Student: The target is a MerR family transcriptional regulator from a Bdellovibrionales bacterium, possibly just one domain of it.

Target sequence: MNETLDLSDKKRFAPSADVLPTEVTVDEELQNALTSIPEKMAFKIGEVSELVGVKPYVLRYWESEFDALNPKKSRHNQRVYQKRDVELVMMIKKLLYRDRYSIEGARSALKGLKKDKKKAQALQEAAHKMESIRLRMEDVLDDIGRLRALF

Starting minibinder sequence: DHLSFEEAEVLAEARLKLLEEIFKADGIDSFDSFRSKFEKTLDDAREDAAAEGSDTISIEDLVEIFRILLKSVN

Predicted complex (target, then binder):
Amino acid sequence: MNETLDLSDKKRFAPSADVLPTEVTVDEELQNALTSIPEKMAFKIGEVSELVGVKPYVLRYWESEFDALNPKKSRHNQRVYQKRDVELVMMIKKLLYRDRYSIEGARSALKGLKKDKKKAQALQEAAHKMESIRLRMEDVLDDIGRLRALF
Amino acid sequence: DHLSFEEAEVLAEARLKLLEEIFKADGIDSFDSFRSKFEKTLDDAREDAAAEGSDTISIEDLVEIFRILLKSVN
């Protein structure tokens, strides 16, 4: 049981083209958002929330789901986003909200798995199935306001 | 259309129970993880509101918490 295991380790060393473009398509809308980011060294989570158009609790949730989004905390326990973090959040928003990827699909797109067409197609099919389930679950959620009004 | 967080928890609990049944029916075994993420995210929203002097959440935000977490279900 000790044959060939060393070969699988060498497989991980195979050079990849780190400069290859991501699967994140930068359309005109995303490019305009990226160029509108103020020239600052640091952003508080509330500033990022206003710039990107998502609530702070969404940003904190995405930190838990995306390894690359890891803003440091100041000594006052406040998150400090750098410009690169804001750019990443904008790309995550596009992937999830406009391109309709699942979290797993967005992770794959950010890591540049664009050359694996079979995997990309499987992720798209999984996202479609999850969207169908999500729509059924939306029916469960739609009555919250109506039920509250009755009480 | 705002709820206190206590009201939001009560309304959310009823919906979490319905979602649990949907997860079971479709053979999705990640409901405990989904619930834990929901509770954490709702707590984060409570902290955000408290920092602004509020103890309420909009119905739209409550629904958004469900929506963003559903994107993690596989």

Where is the site?

Tutor: It is mostly helical, spanning the target's Lys55 to Glu65, a patch around Leu96 and Ile103, and a long stretch from Lys129 to Arg148. All structures and outcomes here are model predictions, not experimental measurements.

Student: The first step mutates the binder with p.Asp26Trp/p.Glu64Ile/p.Lys71Tyr. What happens?

Tutor: Predicted binding is weaker. Position 26 trades a salt bridge with target Arg136 for contact with Ser132, and position 64 loses its hydrogen bond to target Tyr97. Tyr71 rests against the target's Leu96, Tyr97 and Ile103, but lacks the lysine's hydrogen bond to the Leu96 backbone. The added nonpolar surface may not repay those polar losses. The starting sequence remains the working design.

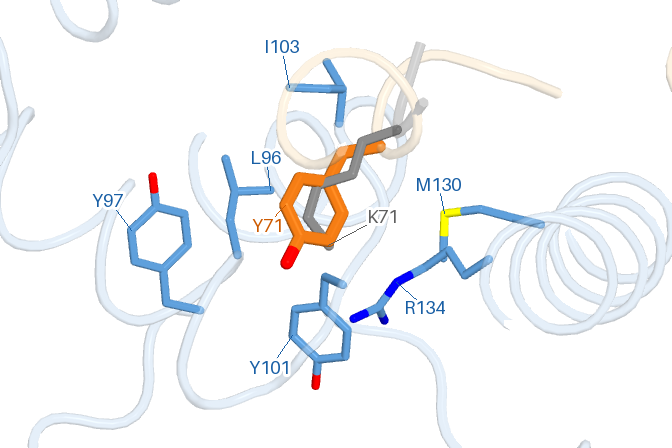
Binder p.Lys71Tyr near target Leu96, Tyr97 and Ile103, with the old side chain gray, the new one orange and target residues blue. The close-ups each come from a single predicted structure, whose polar contacts are dashed; the text follows the consensus of the predictions, so the two can differ.

Student: What about p.Asp44Tyr/p.Ala45Thr/p.Asp61Val?

Tutor: This also weakens predicted binding, so it is dropped. Binder Asp44 pairs with target Arg60, while binder Asp61 pairs with target Lys55 and hydrogen-bonds to Tyr57. The replacements touch Tyr57 but cannot form salt bridges. Although binder Glu47 picks up Arg60, this basic patch seems to prefer the original acids.

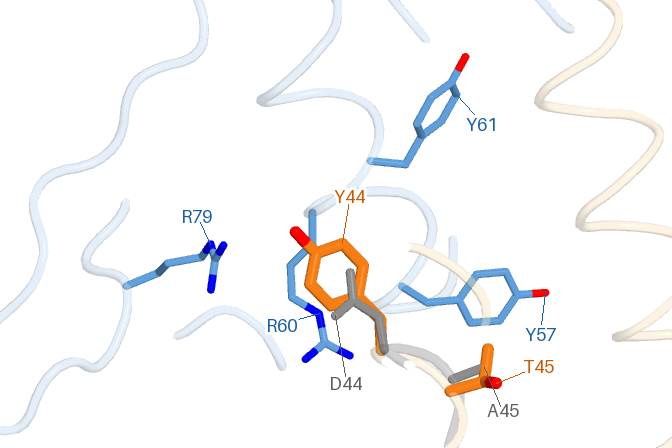
Binder p.Asp44Tyr/p.Ala45Thr beside target Tyr57, Arg60 and Tyr61.

Student: And p.Leu18Gln, in the first helix?

Tutor: Predicted binding is stronger, and this becomes the working design. Glutamine lies against target Val140, as leucine does. Elsewhere, binder Ile28 gains contact with target Ile133 and binder Asp48 with target Pro56, while binder Arg15 loses its salt bridge to target Asp143. The local contact doesn't explain the gain.

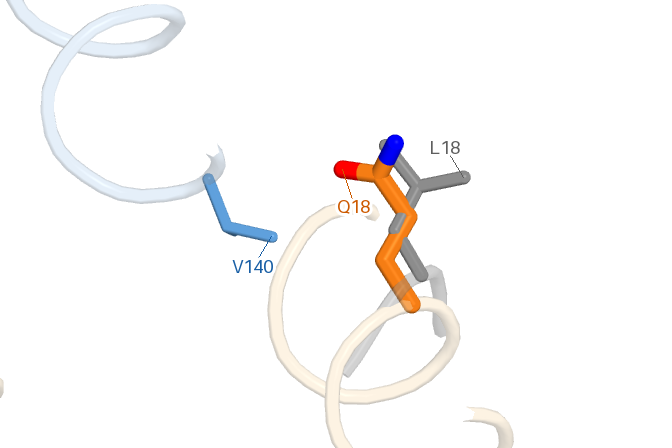
Binder p.Leu18Gln next to target Val140.

Student: How does p.Asp1Ser/p.Leu69Thr fare?

Tutor: It strengthens predicted binding, and both mutations are kept. Ser1 only grazes target Arg148, giving up the aspartate's salt bridge. Thr69, in the third helix, preserves contact with target Tyr61, while binder Lys37 now reaches that ring and binder Ile68 reaches target Tyr57. A smaller residue at 69 may let its neighbors settle closer, but neither mutation is tested alone.

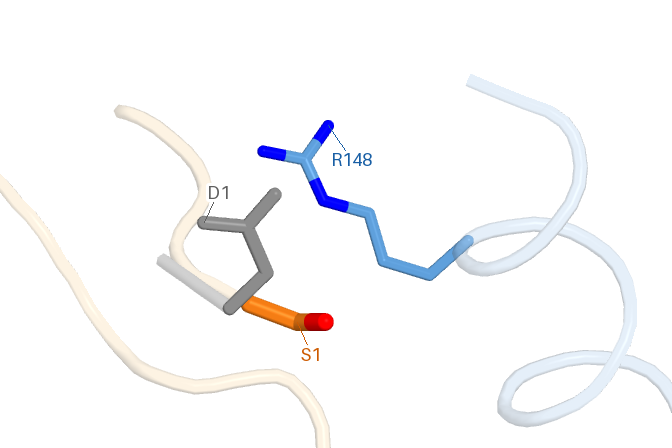
Binder p.Asp1Ser near target Arg148.

Student: What comes of p.Leu3Lys/p.Val73Glu?

Tutor: Weaker predicted binding, so neither stays. Position 3 has no consistent target contact before or after. Glu73 still meets target Met130, but puts a charge against a nonpolar side chain, a possible cost. Binder Leu19 also loses contact with target Val140.

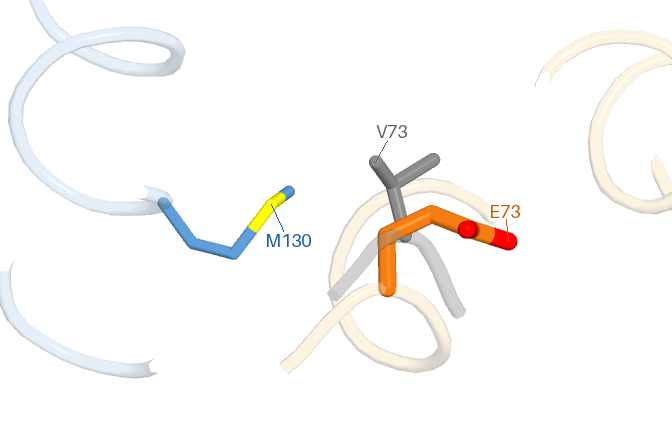
Binder p.Val73Glu beside target Met130.

Student: And p.Ile28Val/p.Thr69Met/p.Lys71Tyr?

Tutor: Predicted binding is far weaker, and the set is discarded. The shorter Val28 keeps target Ile133 but loses Met130. Met69 still touches target Tyr61. Tyr71 spreads over more of the target, yet gives up the lysine's hydrogen bonds to the Leu96 and Tyr101 backbones. Tyr71 has now appeared in two setbacks, which makes it a suspect without proving it responsible.

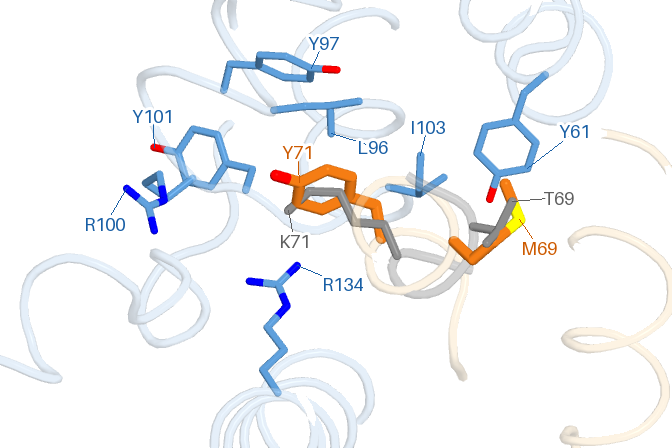
Binder p.Lys71Tyr/p.Thr69Met among target Tyr61, Leu96, Tyr97 and Ile103.

Student: What does p.Ile59Val do?

Tutor: Predicted binding is essentially unchanged, so isoleucine stays. Both side chains sit against the target's Ile144 and Arg148, suggesting that the extra methyl group contributes little.

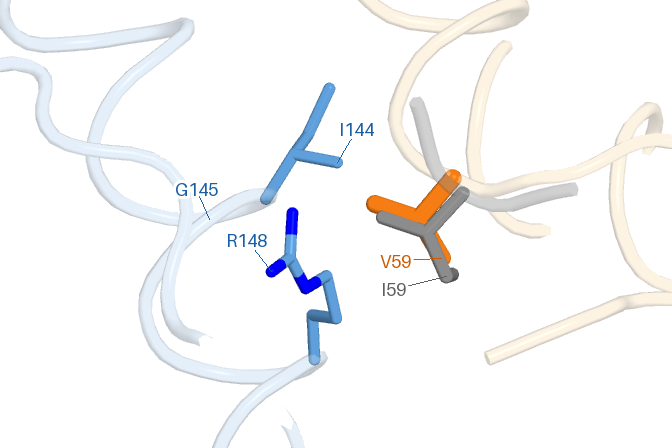
Binder p.Ile59Val by target Ile144 and Arg148.

Student: How about p.Ile68Ser/p.Leu70Tyr?

Tutor: Predicted binding becomes much weaker, with no reliable placement of the binder, and we keep neither. In the working design, Ile68 nestles among the target's Tyr57, Val58 and Tyr61, and Leu70 meets target Met137. Serine would remove nonpolar bulk and tyrosine might crowd its spot, but without a dependable structure these are guesses.

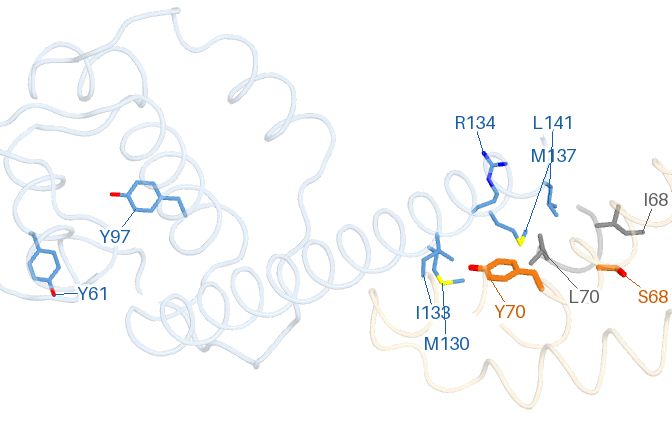
Binder p.Leu70Tyr/p.Ile68Ser near target Tyr61, Tyr97 and Met137.

Student: And p.Asp61Tyr/p.Lys71Trp?

Tutor: The pair is set aside, with far weaker predicted binding and an uncertain pose. Replacing binder Asp61 removes the charge that pairs with target Lys55, and tryptophan may fit poorly where binder Lys71 meets target Leu96. Either could be responsible.

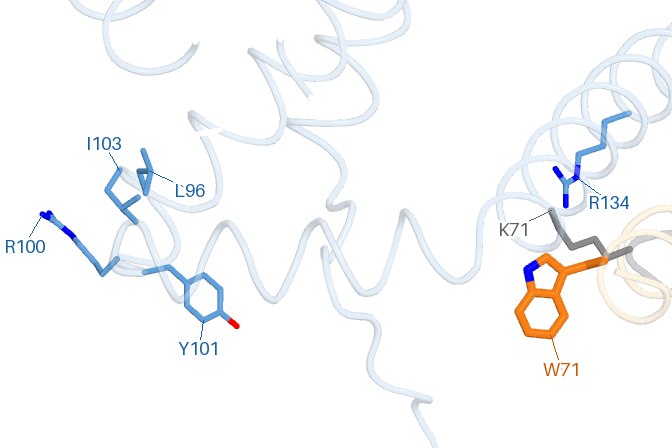
Binder p.Lys71Trp near target Leu96, Tyr101 and Ile103.

Student: What follows from p.Val63Lys/p.Thr69Ala/p.Lys71Met?

Tutor: Again predicted binding is much weaker, the complex is poorly defined, and nothing carries forward. Binder Val63 ordinarily lies on the target's Leu141 and Ile144, an oily surface likely to be unwelcoming to lysine. Alanine could also thin the contact with target Tyr61, and methionine lacks Lys71's hydrogen-bonding tip.

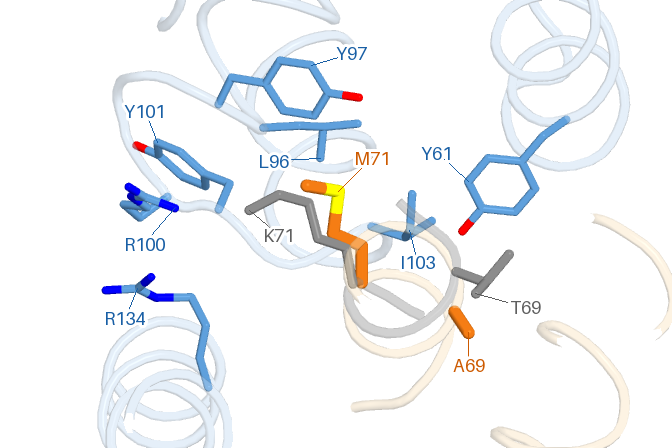
Binder p.Lys71Met/p.Thr69Ala around target Tyr61, Leu96 and Ile103.

Student: What if p.Lys71Met comes alone?

Tutor: Predicted binding holds about level, and the working design stands. Methionine loses the hydrogen bonds to the target's Leu96 and Tyr101 backbones, but keeps the Leu96 contact, adds packing with Ile103, and retains the backbone-to-backbone bond there. So the lysine's side-chain bonds look dispensable, and the previous drop probably involves position 63, 69 or both.

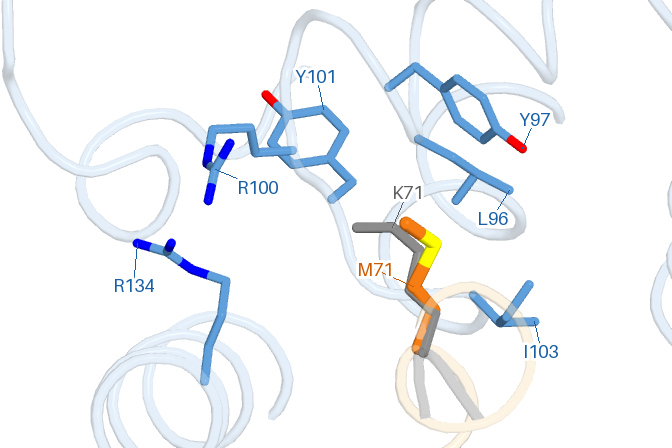
Binder p.Lys71Met beside target Leu96, Tyr101 and Ile103.

Student: And p.Ser1Gln?

Tutor: There is no real change in predicted binding, so serine remains. The longer glutamine makes fuller contact with target Arg148, but a probably mobile chain end may gain little from that.

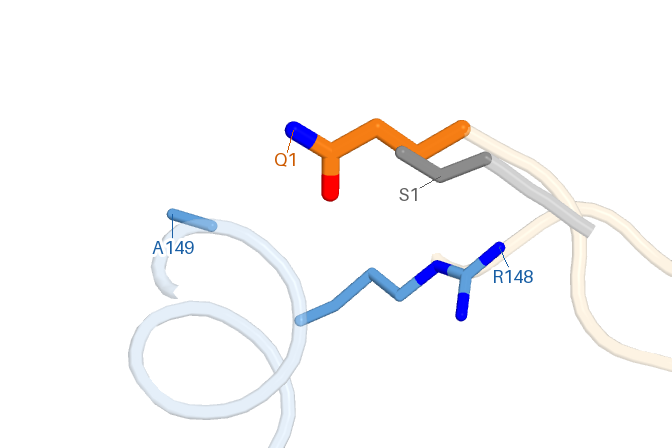
Binder p.Ser1Gln near target Arg148 and Ala149.

Student: What about p.Arg15Ser/p.Ile59Val/p.Ile68Ala?

Tutor: These make predicted binding far weaker, leave no trustworthy pose, and are dropped. Binder Arg15 normally lies along the target's Val140 and Ile144, and binder Ile68 contacts the target's Tyr57, Val58 and Tyr61. Since Val59 alone is neutral, shortening one or both of those side chains is the likelier cause.

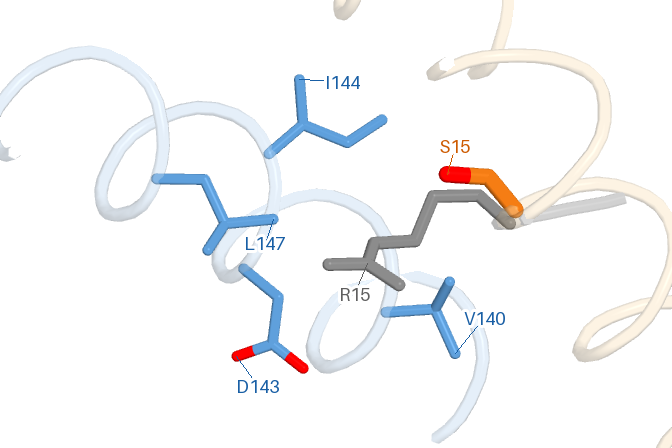
Binder p.Arg15Ser, laid onto the earlier design's pose, near target Val140, Asp143 and Ile144.

Student: How does p.Asp44Asn/p.Ile65Asp turn out?

Tutor: Predicted binding is much weaker, with no convincing arrangement, so both are left behind. Asparagine cannot maintain binder Asp44's salt bridge with target Arg60, and aspartate puts a charge where binder Ile65 covers target Tyr57. Their effects can't be separated.

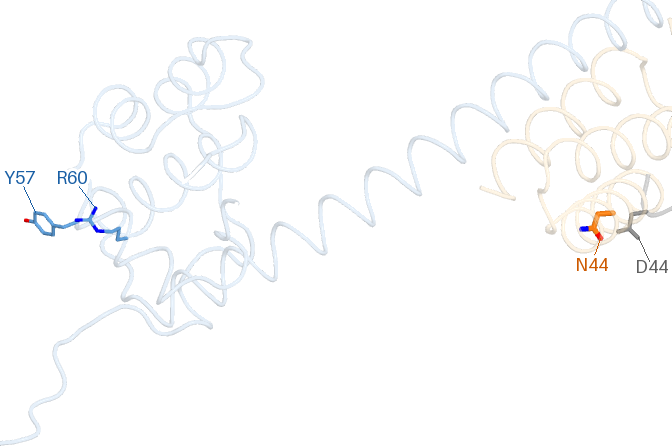
Binder p.Asp44Asn beside target Tyr57 and Arg60.

Student: And p.His2Ser/p.Ala14Glu/p.Thr69Ala?

Tutor: We discard this too, as predicted binding is far weaker and the pose unreliable. Binder His2 and Ala14 have no lasting target contacts, whereas Thr69 touches target Tyr61. Both variants with Ala69 fare badly, so alanine may be too small, though the other mutations could disturb the binder's own fold.

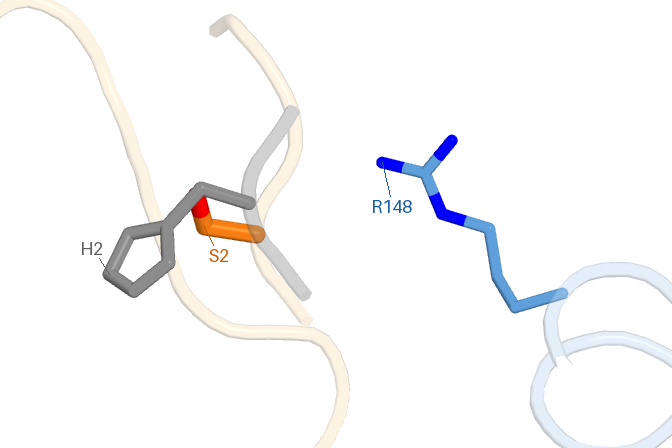
Binder p.His2Ser near target Arg148.

Student: What does p.Lys37Tyr do?

Tutor: By itself it makes predicted binding far weaker and the placement uncertain, so lysine stays. From the second helix, Lys37 lays its chain against target Tyr61 and pairs its charge with target Glu65. A rigid, neutral ring cannot supply that salt bridge and may also be too bulky.

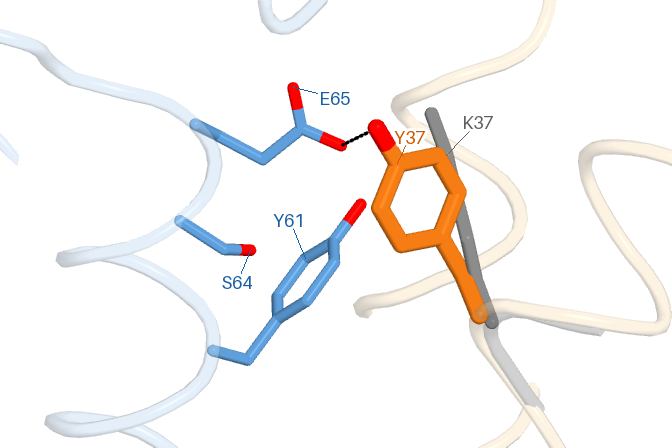
Binder p.Lys37Tyr near target Tyr61, Ser64 and Glu65.

Student: And p.Lys40Met/p.Thr41Val/p.Lys71Met?

Tutor: Predicted binding is stronger, and all three enter the working design. Met40 reaches target Tyr61, where lysine has no regular contact. Val41 keeps threonine's contact with target Tyr57 and adds Tyr61. Met71 rests on the target's Leu96, Tyr97 and Ile103. Because Met71 alone is neutral, better nonpolar cover of Tyr57 and Tyr61 is a plausible explanation, though no mutation can take sole credit.

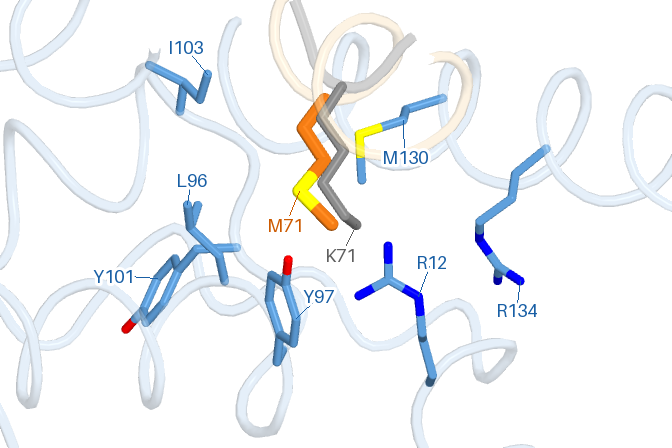
Binder p.Lys71Met among target Leu96, Tyr97 and Ile103.

Student: What does p.Ile59Val do in this background?

Tutor: Predicted binding stays about the same, and isoleucine is retained. Valine keeps target Arg148 but loses Ile144, apparently at little cost.

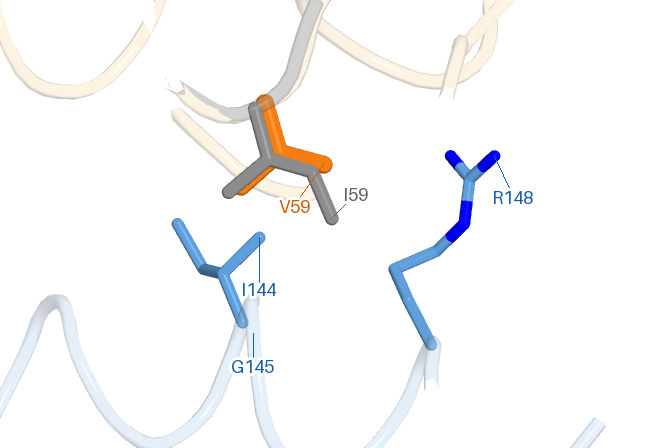
Binder p.Ile59Val near target Ile144, Gly145 and Arg148.

Student: Which design is best overall?

Tutor: The one carrying p.Asp1Ser/p.Leu18Gln/p.Lys40Met/p.Thr41Val/p.Leu69Thr/p.Lys71Met. Its predicted binding is far stronger than the starting design's, and its interface is modelled with confidence.

Final sequence: SHLSFEEAEVLAEARLKQLEEIFKADGIDSFDSFRSKFEMVLDDAREDAAAEGSDTISIEDLVEIFRITLMSVN

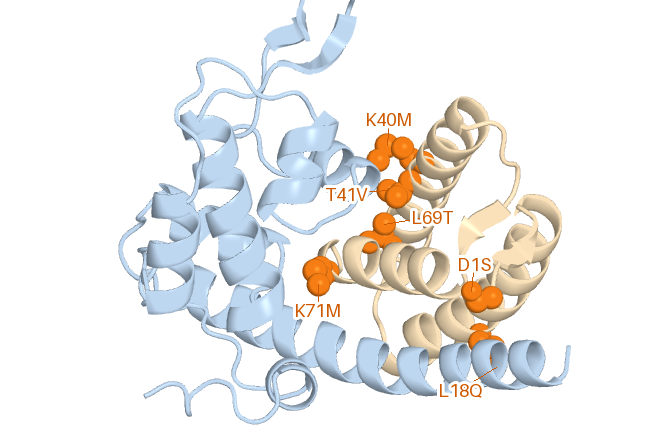
The whole final complex, with the target pale blue, the binder pale orange and side chains that differ from the start as orange spheres.

Student: So what does this target want from a binder?

Tutor: The predictions favor nonpolar cover for the target's Tyr57 and Tyr61, supplied by binder Met40, Val41, Ile65 and Ile68, with a modest threonine at 69. Around it they favor matched charges: binder Lys37 with target Glu65, and binder Asp44 and Asp61 with target Arg60 and Lys55, respectively. Only Lys37 is tested alone.

Along the target's Met137 to Ile144, the favored design keeps hydrophobic Leu19, Val63, Phe66 and Leu70, plus the long Arg15. Binder position 71 accepts flexible lysine or methionine, 59 accepts isoleucine or valine, and 1 accepts serine or glutamine.

The predictions argue against tyrosine at 37. More tentatively, since these mutations come in combinations, they discourage aromatics at 71, shrinking 15 or 68, alanine at 69, removing the acids at 44 and 61, and placing charges at 63, 65 or 73.